# Mutating an antibody Fv against a 2-oxoglutarate dehydrogenase E1 domain

The target is the 2-oxoglutarate dehydrogenase E1 component/KDG C-terminal domain-containing protein from Mucoromycota.

Target sequence: MGPGTSFQPVLGDSTIEDTSQVEKVVFVSGKFYYDLVKEREQRGMKDRMALVRIEELSPFPKNELKKEIEKYQQASEFVWCQEEPQNAGAYAFMSPRLNQLIPEGKVSFLVK

Starting Fv, numbered sequentially along each chain: VH: QVQLQESGPGLVKPSETLSLTCTVSGFSISNNVWHWVRQAPGKGLEWLGVIRSGGRTTYNTPFTSRLTISVDTSKNQFSLKLSSVTAADTAVYYCARSESYSFLHWGQGTLVTVSS VL: EIVLTQSPDFQSVTPKEKVTITCRASQSIAWLLHWYQQKPDQSPKLLIKHADELESGIPSRFSGSGSGTDFTLTINSLEAEDAATYYCQQFINGLATFGQGTKLEIK

A model of the two together, with the target as the first chain:
């Protein structure tokens, strides 16, 4: 991979200035990201909630996700958020993989 | 190059307040994350608390009622005050800077003895 | 509170030996564990961050491994200067804790 460009299957939240103050990290894929940005603003959570975009779920971007999690070790909650019900969307793929990556008792799933 | 140096009285009487200052060079105090850690003689390391950019603090549970960590940006310093000390508070006190939740830079440490 | 329990508390070792020190967390902390060396009358020194990332300037004879609850610090060919106390540390939930320490002495 040459200098200055790379494919990034995970996009961190560049709006977060101090990661040590973030309480909740939300992983999201696709256009639902934009709805979550609006929801964060309406709730006044900008500095306390990070929105991490996953641009490619497969192959699972384990190393890129580990780097994002390392930024937010103080966060009390890591959330996979999708519009689909639990039996649809990426839940079945993401649930076991995120549970393996994230400290015990800190992962949750927000589905419809 | 980051350098941290603890200063303050080496002897404190029981029931009084232990007060220490960490002087920082090489980094701006307001753009970093600063900690106090102590070590009783012959014992292990004990984390006391942290102050983050913006001044937000978190204290280890046993110390929440007695500990204050603060910043003086004009002097590029941060400080520790521990009230109502006992002999159990005798320790070497370290200031430290964290990066990615690990303690990368440490002061040399200063021994504070609590004794009548 | 996440408790870190190190093993052994103390080990007497011969130079050139491979040394293994363990750290067990009371709950999963993923790979978010760090290791320190402290020589007598000195400040702690960061060796390894995030379970297996060697800090710049640390000799390659040091390595780390593990995830979840079980972590290992390895010194592949021990040198006399490695006589020290070793600590693991984590910072989950905004509260840092250290293991109780493992003291290595050289025979």
């Amino acid at each position: 991979m040459g200098p200055g460009t790379s494919f990034q299957p995970v996009l961190g939240d560049s709006t977060i200035e101090d990661t040590s103050q973030v309480e909740k990290v939300v992983f999201v894929s696709g256009k639902f990201y934009y709805d979550l940005v609006k929801e964060r603003e309406q709730r006044g959570m900008k500095d306390r909630m990070a929105l991490v975009r996953i641009e490619e779920l497969s192959p699972f971007p384990k190393n890129e996700l580990k780097k994002e999690i390392e930024k937010y070790q103080q966060a009390s909650e890591f959330v996979w958020c999708q519009e689909e019900p639990q039996n649809a969307g990426a839940y079945a793929f993401m649930s076991p993989r995120l549970n393996q990556l994230i400290p015990e008792g800190k992962v949750s799933f927000l589905v419809k | 190059q980051v350098q941290l140096q603890e200063s303050g009285p080496g002897l404190v009487k029981p029931s009084e307040t232990l007060s220490l200052t960490c002087t920082v060079s090489g980094f701006s105090i307001s753009n970093n994350v600063w900690h106090w850690v102590r070590q009783a003689p012959g014992k292990g390391l004990e984390w006391l608390g942290v102050i983050r950019s913006g001044g937000r603090t978190t204290y280890n549970t046993p110390f929440t009622s007695r500990l204050t960590i603060s910043v003086d940006t004009s002097k590029n310093q941060f400080s520790l005050k521990l009230s109502s000390v006992t002999a159990a508070d005798t320790a070497v006190y370290y200031c430290a800077r964290s990066e990615s939740y690990s303690f990368l830079h440490w002061g040399q440490g200063t021994l504070v003895t609590v004794s009548s | 509170e996440i408790v870190l329990t190190q093993s052994p508390d103390f080990q007497s070792v011969t130079p050139k030996e491979k040394v293994t020190i363990t750290c067990r967390a009371s709950q999963s902390i993923a790979w978010l564990l760090h290791w320190y060396q402290q020589k007598p009358d000195q400040s702690p020194k960061l060796l390894i961050k995030h379970a297996d990332e060697l800090e710049s300037g640390i000799p390659s004879r040091f390595s780390g491994s593990g995830s979840g609850t079980d972590f290992t610090l390895t010194i592949n060919s021990l040198e006399a200067e490695d006589a020290a106390t070793y600590y693991c540390q984590q910072f989950i939930n905004g509260l840092a804790t250290f293991g109780q320490g493992t003291k290595l002495e050289i025979k």

However plausible they look, all structures and binding effects here are computed predictions, not measurements.

## Design 1: light tryptophan 31 to phenylalanine

Problem: Light Trp31, in CDR-L1, rests against target Lys66, Ile69, Glu70 and Leu101 and hydrogen-bonds to Glu70. With phenylalanine here, does the Fv bind more or less avidly?

Solution: More avidly, the prediction suggests, and this becomes the working design. Phenylalanine keeps the packing with target Lys66, Ile69 and Glu70 but loses the hydrogen bond, while light Ala30 now meets target Leu101 and Ile102. The smaller ring may let the loop settle more snugly, outweighing hydrogen bonds lost here and in CDR-H2.

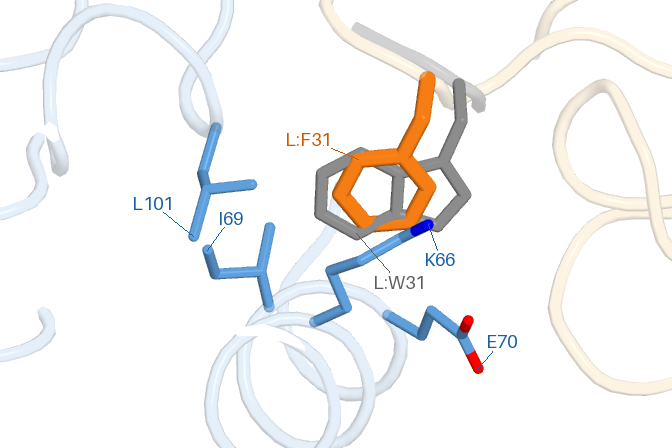
Light tryptophan 31 (gray) to phenylalanine (orange), with target Lys66, Ile69, Glu70 and Leu101 in blue. Only one of the repeated predictions is pictured each time, with dashes for its possible hydrogen bonds; the description keeps to bonds found in a majority of the models.

## Design 2: heavy arginine 56 to phenylalanine

Problem: Heavy Arg56, in CDR-H2, hydrogen-bonds to target Ser20. Gain, loss or no change from phenylalanine?

Solution: A large predicted loss. The Fv can no longer be placed reliably on the target. Phenylalanine's side chain cannot donate a hydrogen bond, and a rigid ring probably suits this polar patch poorly.

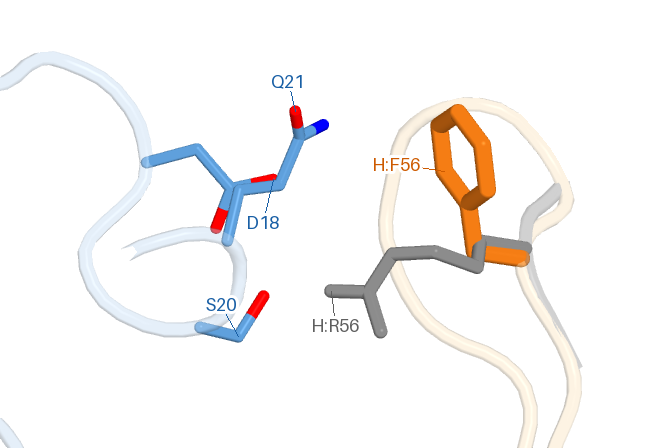
Heavy arginine 56 to phenylalanine, overlaid on the working design's pose near target Asp18, Ser20 and Gln21.

## Design 3: heavy tyrosine 101 to serine

Problem: Heavy Tyr101, in CDR-H3, lies against target Gln73 and Gln74 and hydrogen-bonds to the backbone of target Lys71. Briefly: what does serine do to binding?

Solution: Impairs it, as modelled. Serine touches and hydrogen-bonds to target Gln73 but reaches neither Lys71 nor Gln74. New hydrogen bonds elsewhere apparently cannot make up for tyrosine's reach and broad surface.

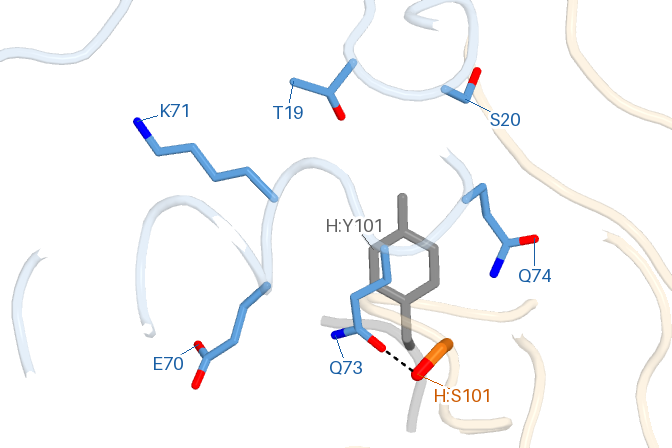
Heavy tyrosine 101 to serine, with target Lys71, Gln73 and Gln74.

## Design 4: heavy tyrosine 101 to threonine

Problem: Threonine now replaces the same tyrosine, which contacts target Lys71, Gln73 and Gln74. How does this variant bind compared with the working design?

Solution: It is predicted to bind far more weakly, and no trustworthy arrangement of the complex emerges. Threonine has a hydroxyl, but its short, branched side chain probably cannot span the same residues.

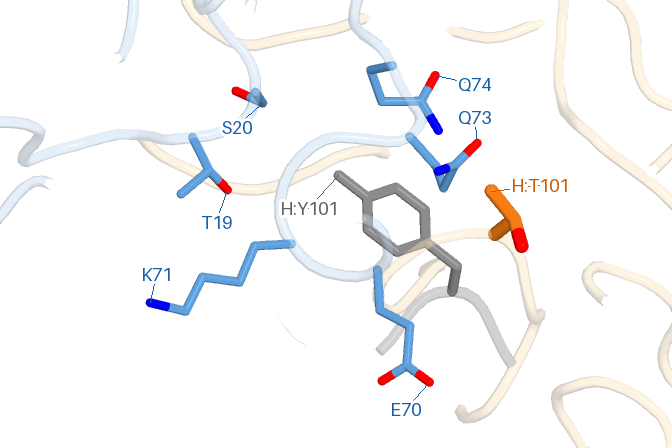
Heavy tyrosine 101 to threonine, with target Lys71, Gln73 and Gln74.

## Design 5: light glutamine 27 to histidine

Problem: Light Gln27, in CDR-L1, leans on target Glu104. After mutation to histidine, does the Fv bind more or less avidly?

Solution: Apparently neither; predicted binding looks unchanged, so glutamine stays. Histidine leans on the same glutamate, suggesting that either polar side chain can serve.

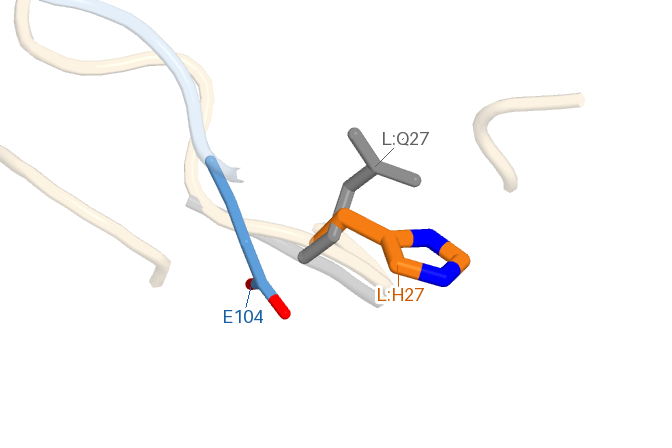
Light glutamine 27 to histidine, beside target Glu104.

## Design 6: light leucine 32 to phenylalanine

Problem: Light Leu32, in CDR-L1, touches target Gln73 and Pro103. Gain, loss or no change from phenylalanine?

Solution: A predicted loss. The ring keeps target Pro103 and trades Gln73 for Ile69. Although CDR-H2 gains contacts, light His50 loses its hydrogen bond to target Gln73, and heavy Tyr101 leaves target Gln74. The extra bulk may unsettle the fit, but the contacts alone do not establish why.

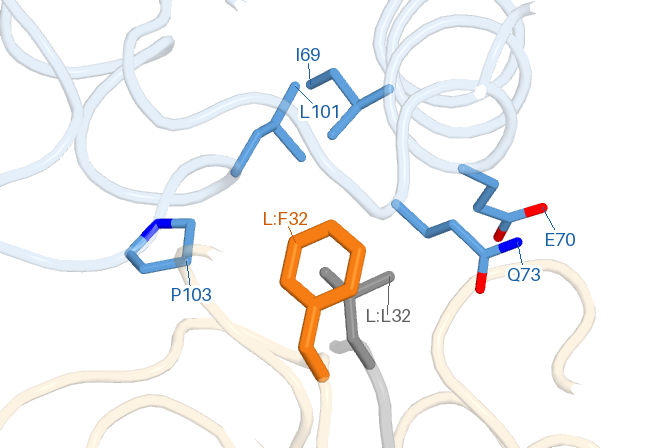
Light leucine 32 to phenylalanine, with target Ile69, Gln73 and Pro103.

## Design 7: heavy serine 100 to tyrosine

Problem: Heavy Ser100, in CDR-H3, only grazes target Gln73. Briefly: tyrosine here, and binding?

Solution: No appreciable predicted effect, so serine stays. The tyrosine meets target Lys71, and its backbone hydrogen-bonds to target Gln73. Perhaps these contacts only repay the cost of holding a larger side chain still.

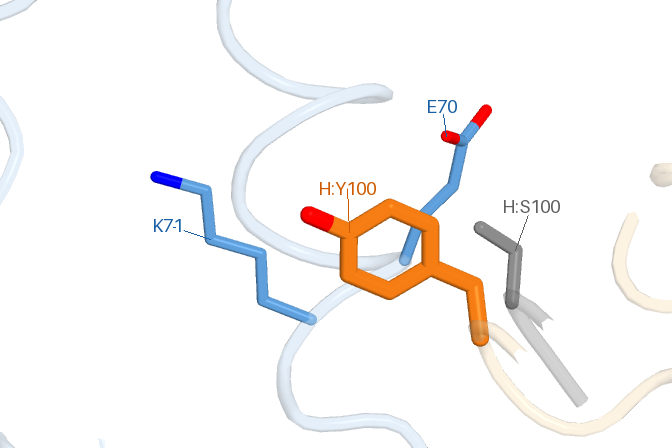
Heavy serine 100 to tyrosine, with target Glu70 and Lys71.

## Design 8: light alanine 30 to leucine

Problem: Light Ala30, in CDR-L1, nestles against target Leu101, Ile102 and Pro103. Describe how the leucine variant binds compared with the working design.

Solution: It is expected to bind much more weakly, and its position on the target is uncertain. Leucine matches the hydrophobic character of this patch, so the likely trouble is its size.

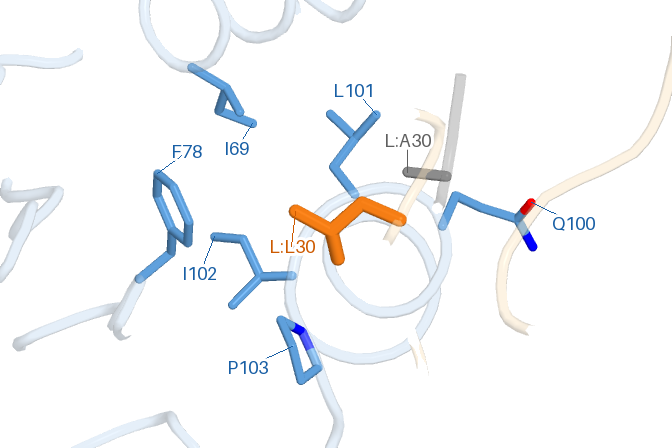
Light alanine 30 to leucine, with target Leu101, Ile102 and Pro103.

## Design 9: light alanine 30 to tryptophan

Problem: Tryptophan replaces that same alanine against target Leu101, Ile102 and Pro103. Does the Fv bind more or less avidly?

Solution: Far less avidly, according to the prediction, again without a dependable binding geometry. An indole in space suited to a methyl group would probably push CDR-L1 off the target.

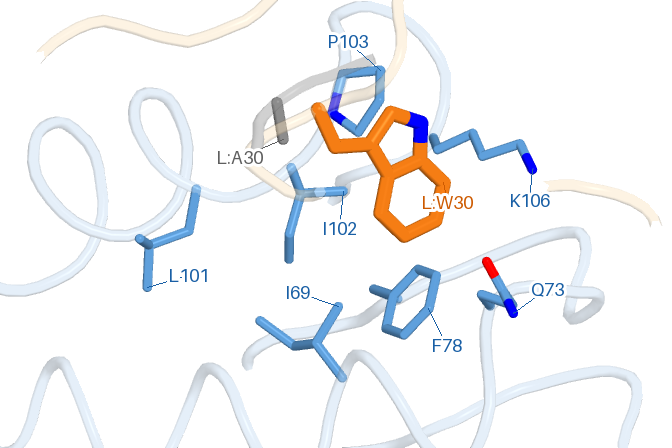
Light alanine 30 to tryptophan, with target Phe78, Leu101, Ile102 and Pro103.

## Design 10: light phenylalanine 91 to asparagine

Problem: Light Phe91, in CDR-L3, makes no consistent contact with the target. Gain, loss or no change from asparagine?

Solution: A predicted gain, and the mutation joins light Phe31 in the working design. Asparagine merely brushes target Gln73 and Gln74, but other contacts shift. Heavy Ser98 and Ser53 gain hydrogen bonds to target Gln73 and Asp18, respectively, and heavy Arg52 replaces heavy Tyr101 in packing against target Gln74. Light Leu32 and His50 give up contacts with target Gln73. The benefit is probably indirect: a smaller, polar residue may help the two glutamines settle against the heavy chain.

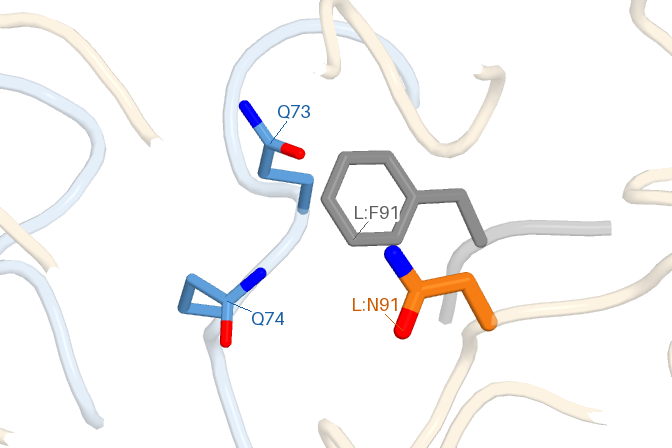
Light phenylalanine 91 to asparagine, with target Gln73 and Gln74.

## Design 11: light leucine 32 to serine

Problem: Light Leu32 now rests on target Pro103 alone. Briefly: what does serine do to binding?

Solution: Impairs it severely in the prediction, leaving no well-defined complex. A small polar side chain presumably cannot supply the nonpolar surface that leucine offers the proline ring. Together with the phenylalanine result, this suggests that both shape and hydrophobicity matter.

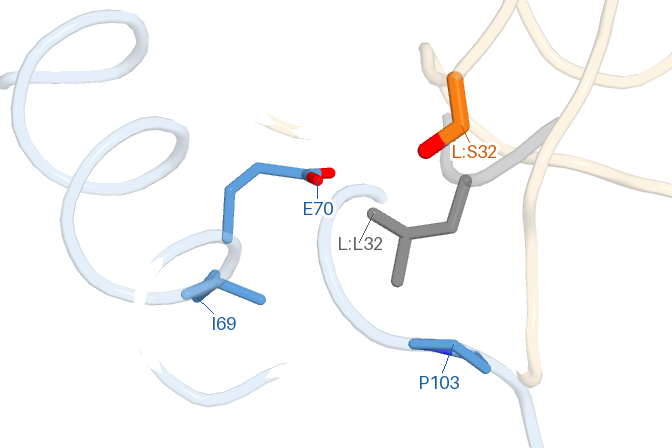
Light leucine 32 to serine, with target Ile69, Glu70 and Pro103.

## Design 12: light serine 28 to asparagine

Problem: Light Ser28, in CDR-L1, touches target Glu104 and hydrogen-bonds to it through its own backbone. Describe how the asparagine variant binds compared with the working design.

Solution: It is predicted to bind about as the working design does, and serine is retained. The same contacts persist, although light Gln27 loses a hydrogen bond to target Glu104. The grip at position 28 is mainly through the backbone, which probably explains the tolerance.

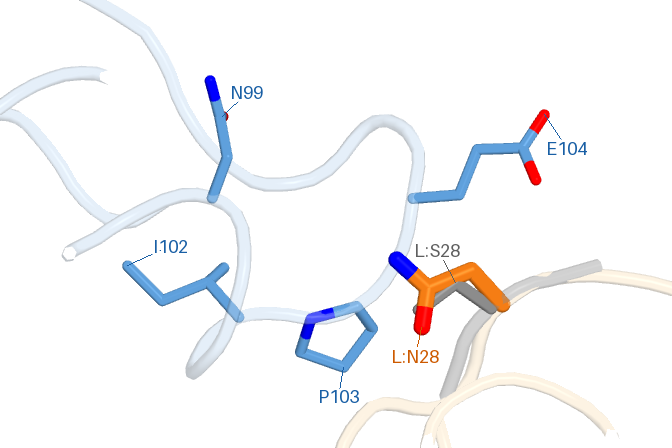
Light serine 28 to asparagine, with target Pro103 and Glu104.

## Design 13: light alanine 30 to glycine

Problem: Light Ala30 still sits against target Leu101, Ile102 and Pro103. After mutation to glycine, does the Fv bind more or less avidly?

Solution: Less avidly, as computed. Glycine only skims target Gln100 through Pro103, and a new salt bridge from light Asp52 to target Lys66 does not compensate. Removing the methyl group likely leaves a gap and loosens the loop.

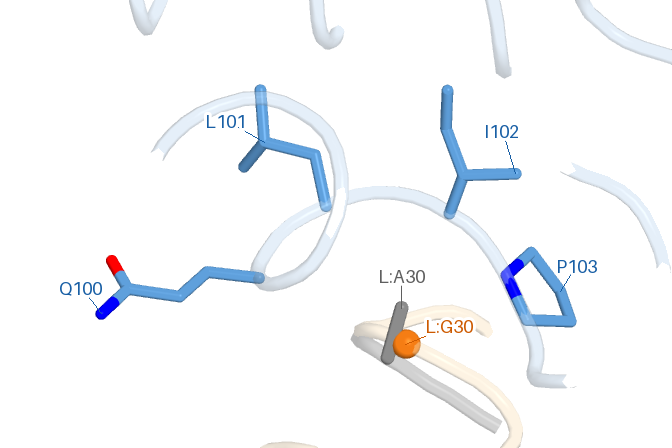
Light alanine 30 to glycine, with target Gln100, Leu101, Ile102 and Pro103.

## Design 14: heavy tyrosine 101 to phenylalanine

Problem: Heavy Tyr101 now lies along target Glu70, Tyr72 and Gln73 and hydrogen-bonds to the Tyr72 backbone. Gain, loss or no change from phenylalanine?

Solution: A large predicted loss. Phenylalanine contacts only target Gln73, through packing and a backbone hydrogen bond. The missing hydroxyl probably anchors tyrosine to the target's main chain. Since serine and threonine also fare poorly, this position seems to need ring and hydroxyl together.

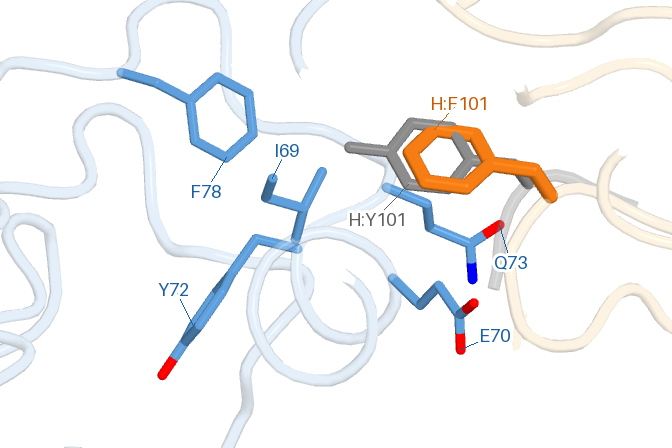
Heavy tyrosine 101 to phenylalanine, with target Glu70, Tyr72 and Gln73.

## Design 15: heavy arginine 56 to tyrosine

Problem: Heavy Arg56 hydrogen-bonds to the backbone of target Ser20. Briefly: tyrosine here, and binding?

Solution: Greatly impairs it, as modelled, with no reliable placement of the Fv. Tyrosine can donate a hydrogen bond yet fares like phenylalanine, so arginine's flexibility or charge may be what counts.

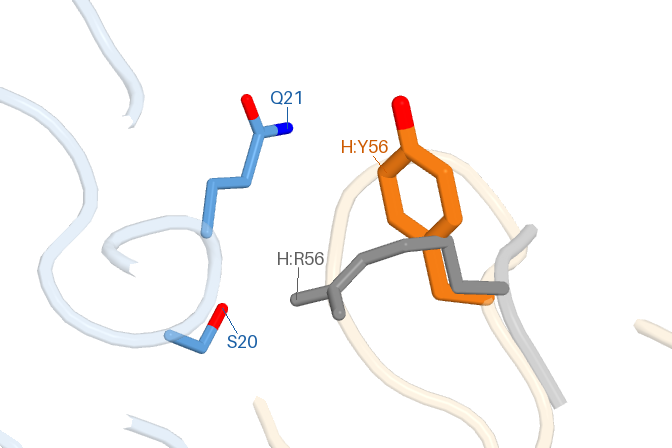
Heavy arginine 56 to tyrosine, overlaid on the working design's pose near target Ser20 and Gln21.

## Design 16: light glycine 94 to arginine

Problem: Light Gly94, in CDR-L3, scarcely reaches target Gln74. Describe how the arginine variant binds compared with the working design.

Solution: It is predicted to bind more tightly and becomes the working design. Arginine lies against target Gln74 and hydrogen-bonds to its backbone, while heavy Arg52 gains packing with target Ser20. These additions seem to outweigh some lost CDR-L1 contacts with target Glu70 and Glu104, and the approach of heavy Arg56 to the similarly charged target Arg48.

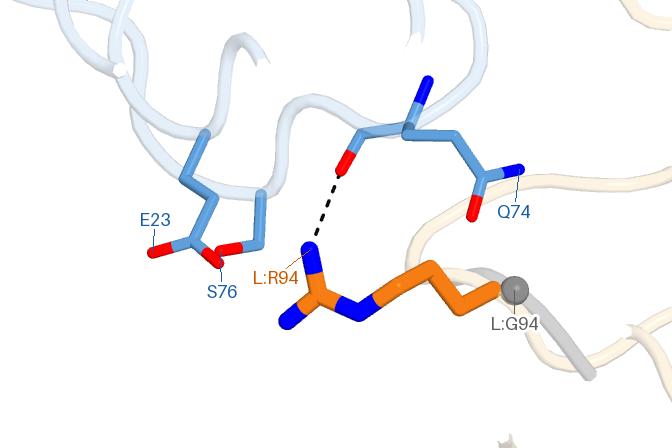
Light glycine 94 to arginine, with target Glu23, Gln74 and Ser76.

## Design 17: heavy asparagine 31 to arginine

Problem: Heavy Asn31, in CDR-H1, touches target Asp18. With arginine here, does the Fv bind more or less avidly?

Solution: Apparently neither; computed binding looks unchanged, and asparagine stays. Arginine keeps the contact and adds a hydrogen bond to the backbone of target Glu17, but forms no salt bridge with either acid. Competition from water may limit the new bond's value.

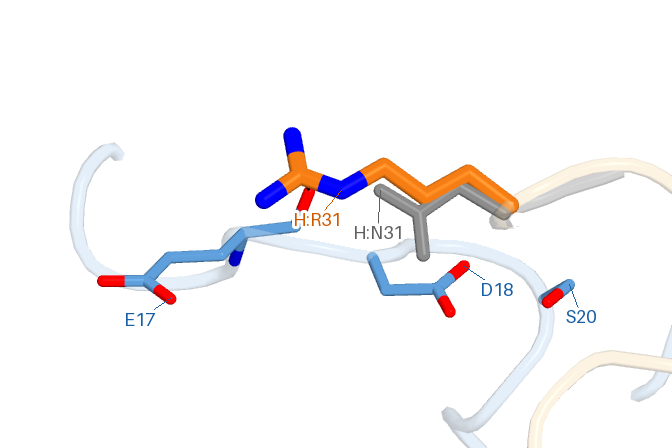
Heavy asparagine 31 to arginine, with target Glu17, Asp18 and Ser20.

## The mutations carried forward

Design 16 is the best overall and is predicted to bind far better than the starting Fv. It combines three light-chain mutations: tryptophan 31 to phenylalanine, phenylalanine 91 to asparagine and glycine 94 to arginine.

Final sequence: VH: QVQLQESGPGLVKPSETLSLTCTVSGFSISNNVWHWVRQAPGKGLEWLGVIRSGGRTTYNTPFTSRLTISVDTSKNQFSLKLSSVTAADTAVYYCARSESYSFLHWGQGTLVTVSS VL: EIVLTQSPDFQSVTPKEKVTITCRASQSIAFLLHWYQQKPDQSPKLLIKHADELESGIPSRFSGSGSGTDFTLTINSLEAEDAATYYCQQNINRLATFGQGTKLEIK

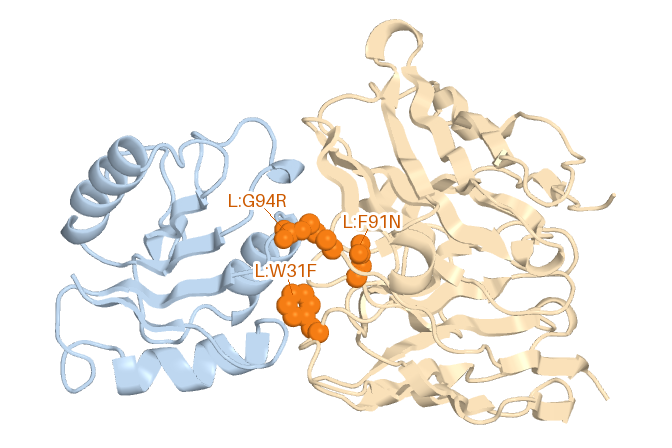
The final complex, with the target pale blue, the Fv pale orange and the mutated side chains as orange spheres.

## What this target wants from a binder

Around target Ile69 and Leu101 through Pro103, the predictions favor closely sized hydrophobic side chains in CDR-L1: alanine at light 30, phenylalanine at light 31 and leucine at light 32. Beside them, the backbone of light 28 holds target Glu104.

Along target Glu70 through Gln74, they favor side chains that both pack and hydrogen-bond to the target's backbone, namely heavy Tyr101 and light Arg94, with the small, polar light Asn91 nearby. Near target Ser20, they prefer arginine to an aromatic ring at heavy 56. Heavy Arg52 and Ser53 also make polar contacts, including with target Glu23 and Asp18, though no mutation tests them.

The predictions argue against enlarging or shrinking light Ala30, making light Leu32 aromatic or small and polar, and removing either the ring or the hydroxyl of heavy Tyr101. The mutations at light 27 and 28 and heavy 31 and 100 are tolerated but bring no clear predicted gain, even where they add contacts.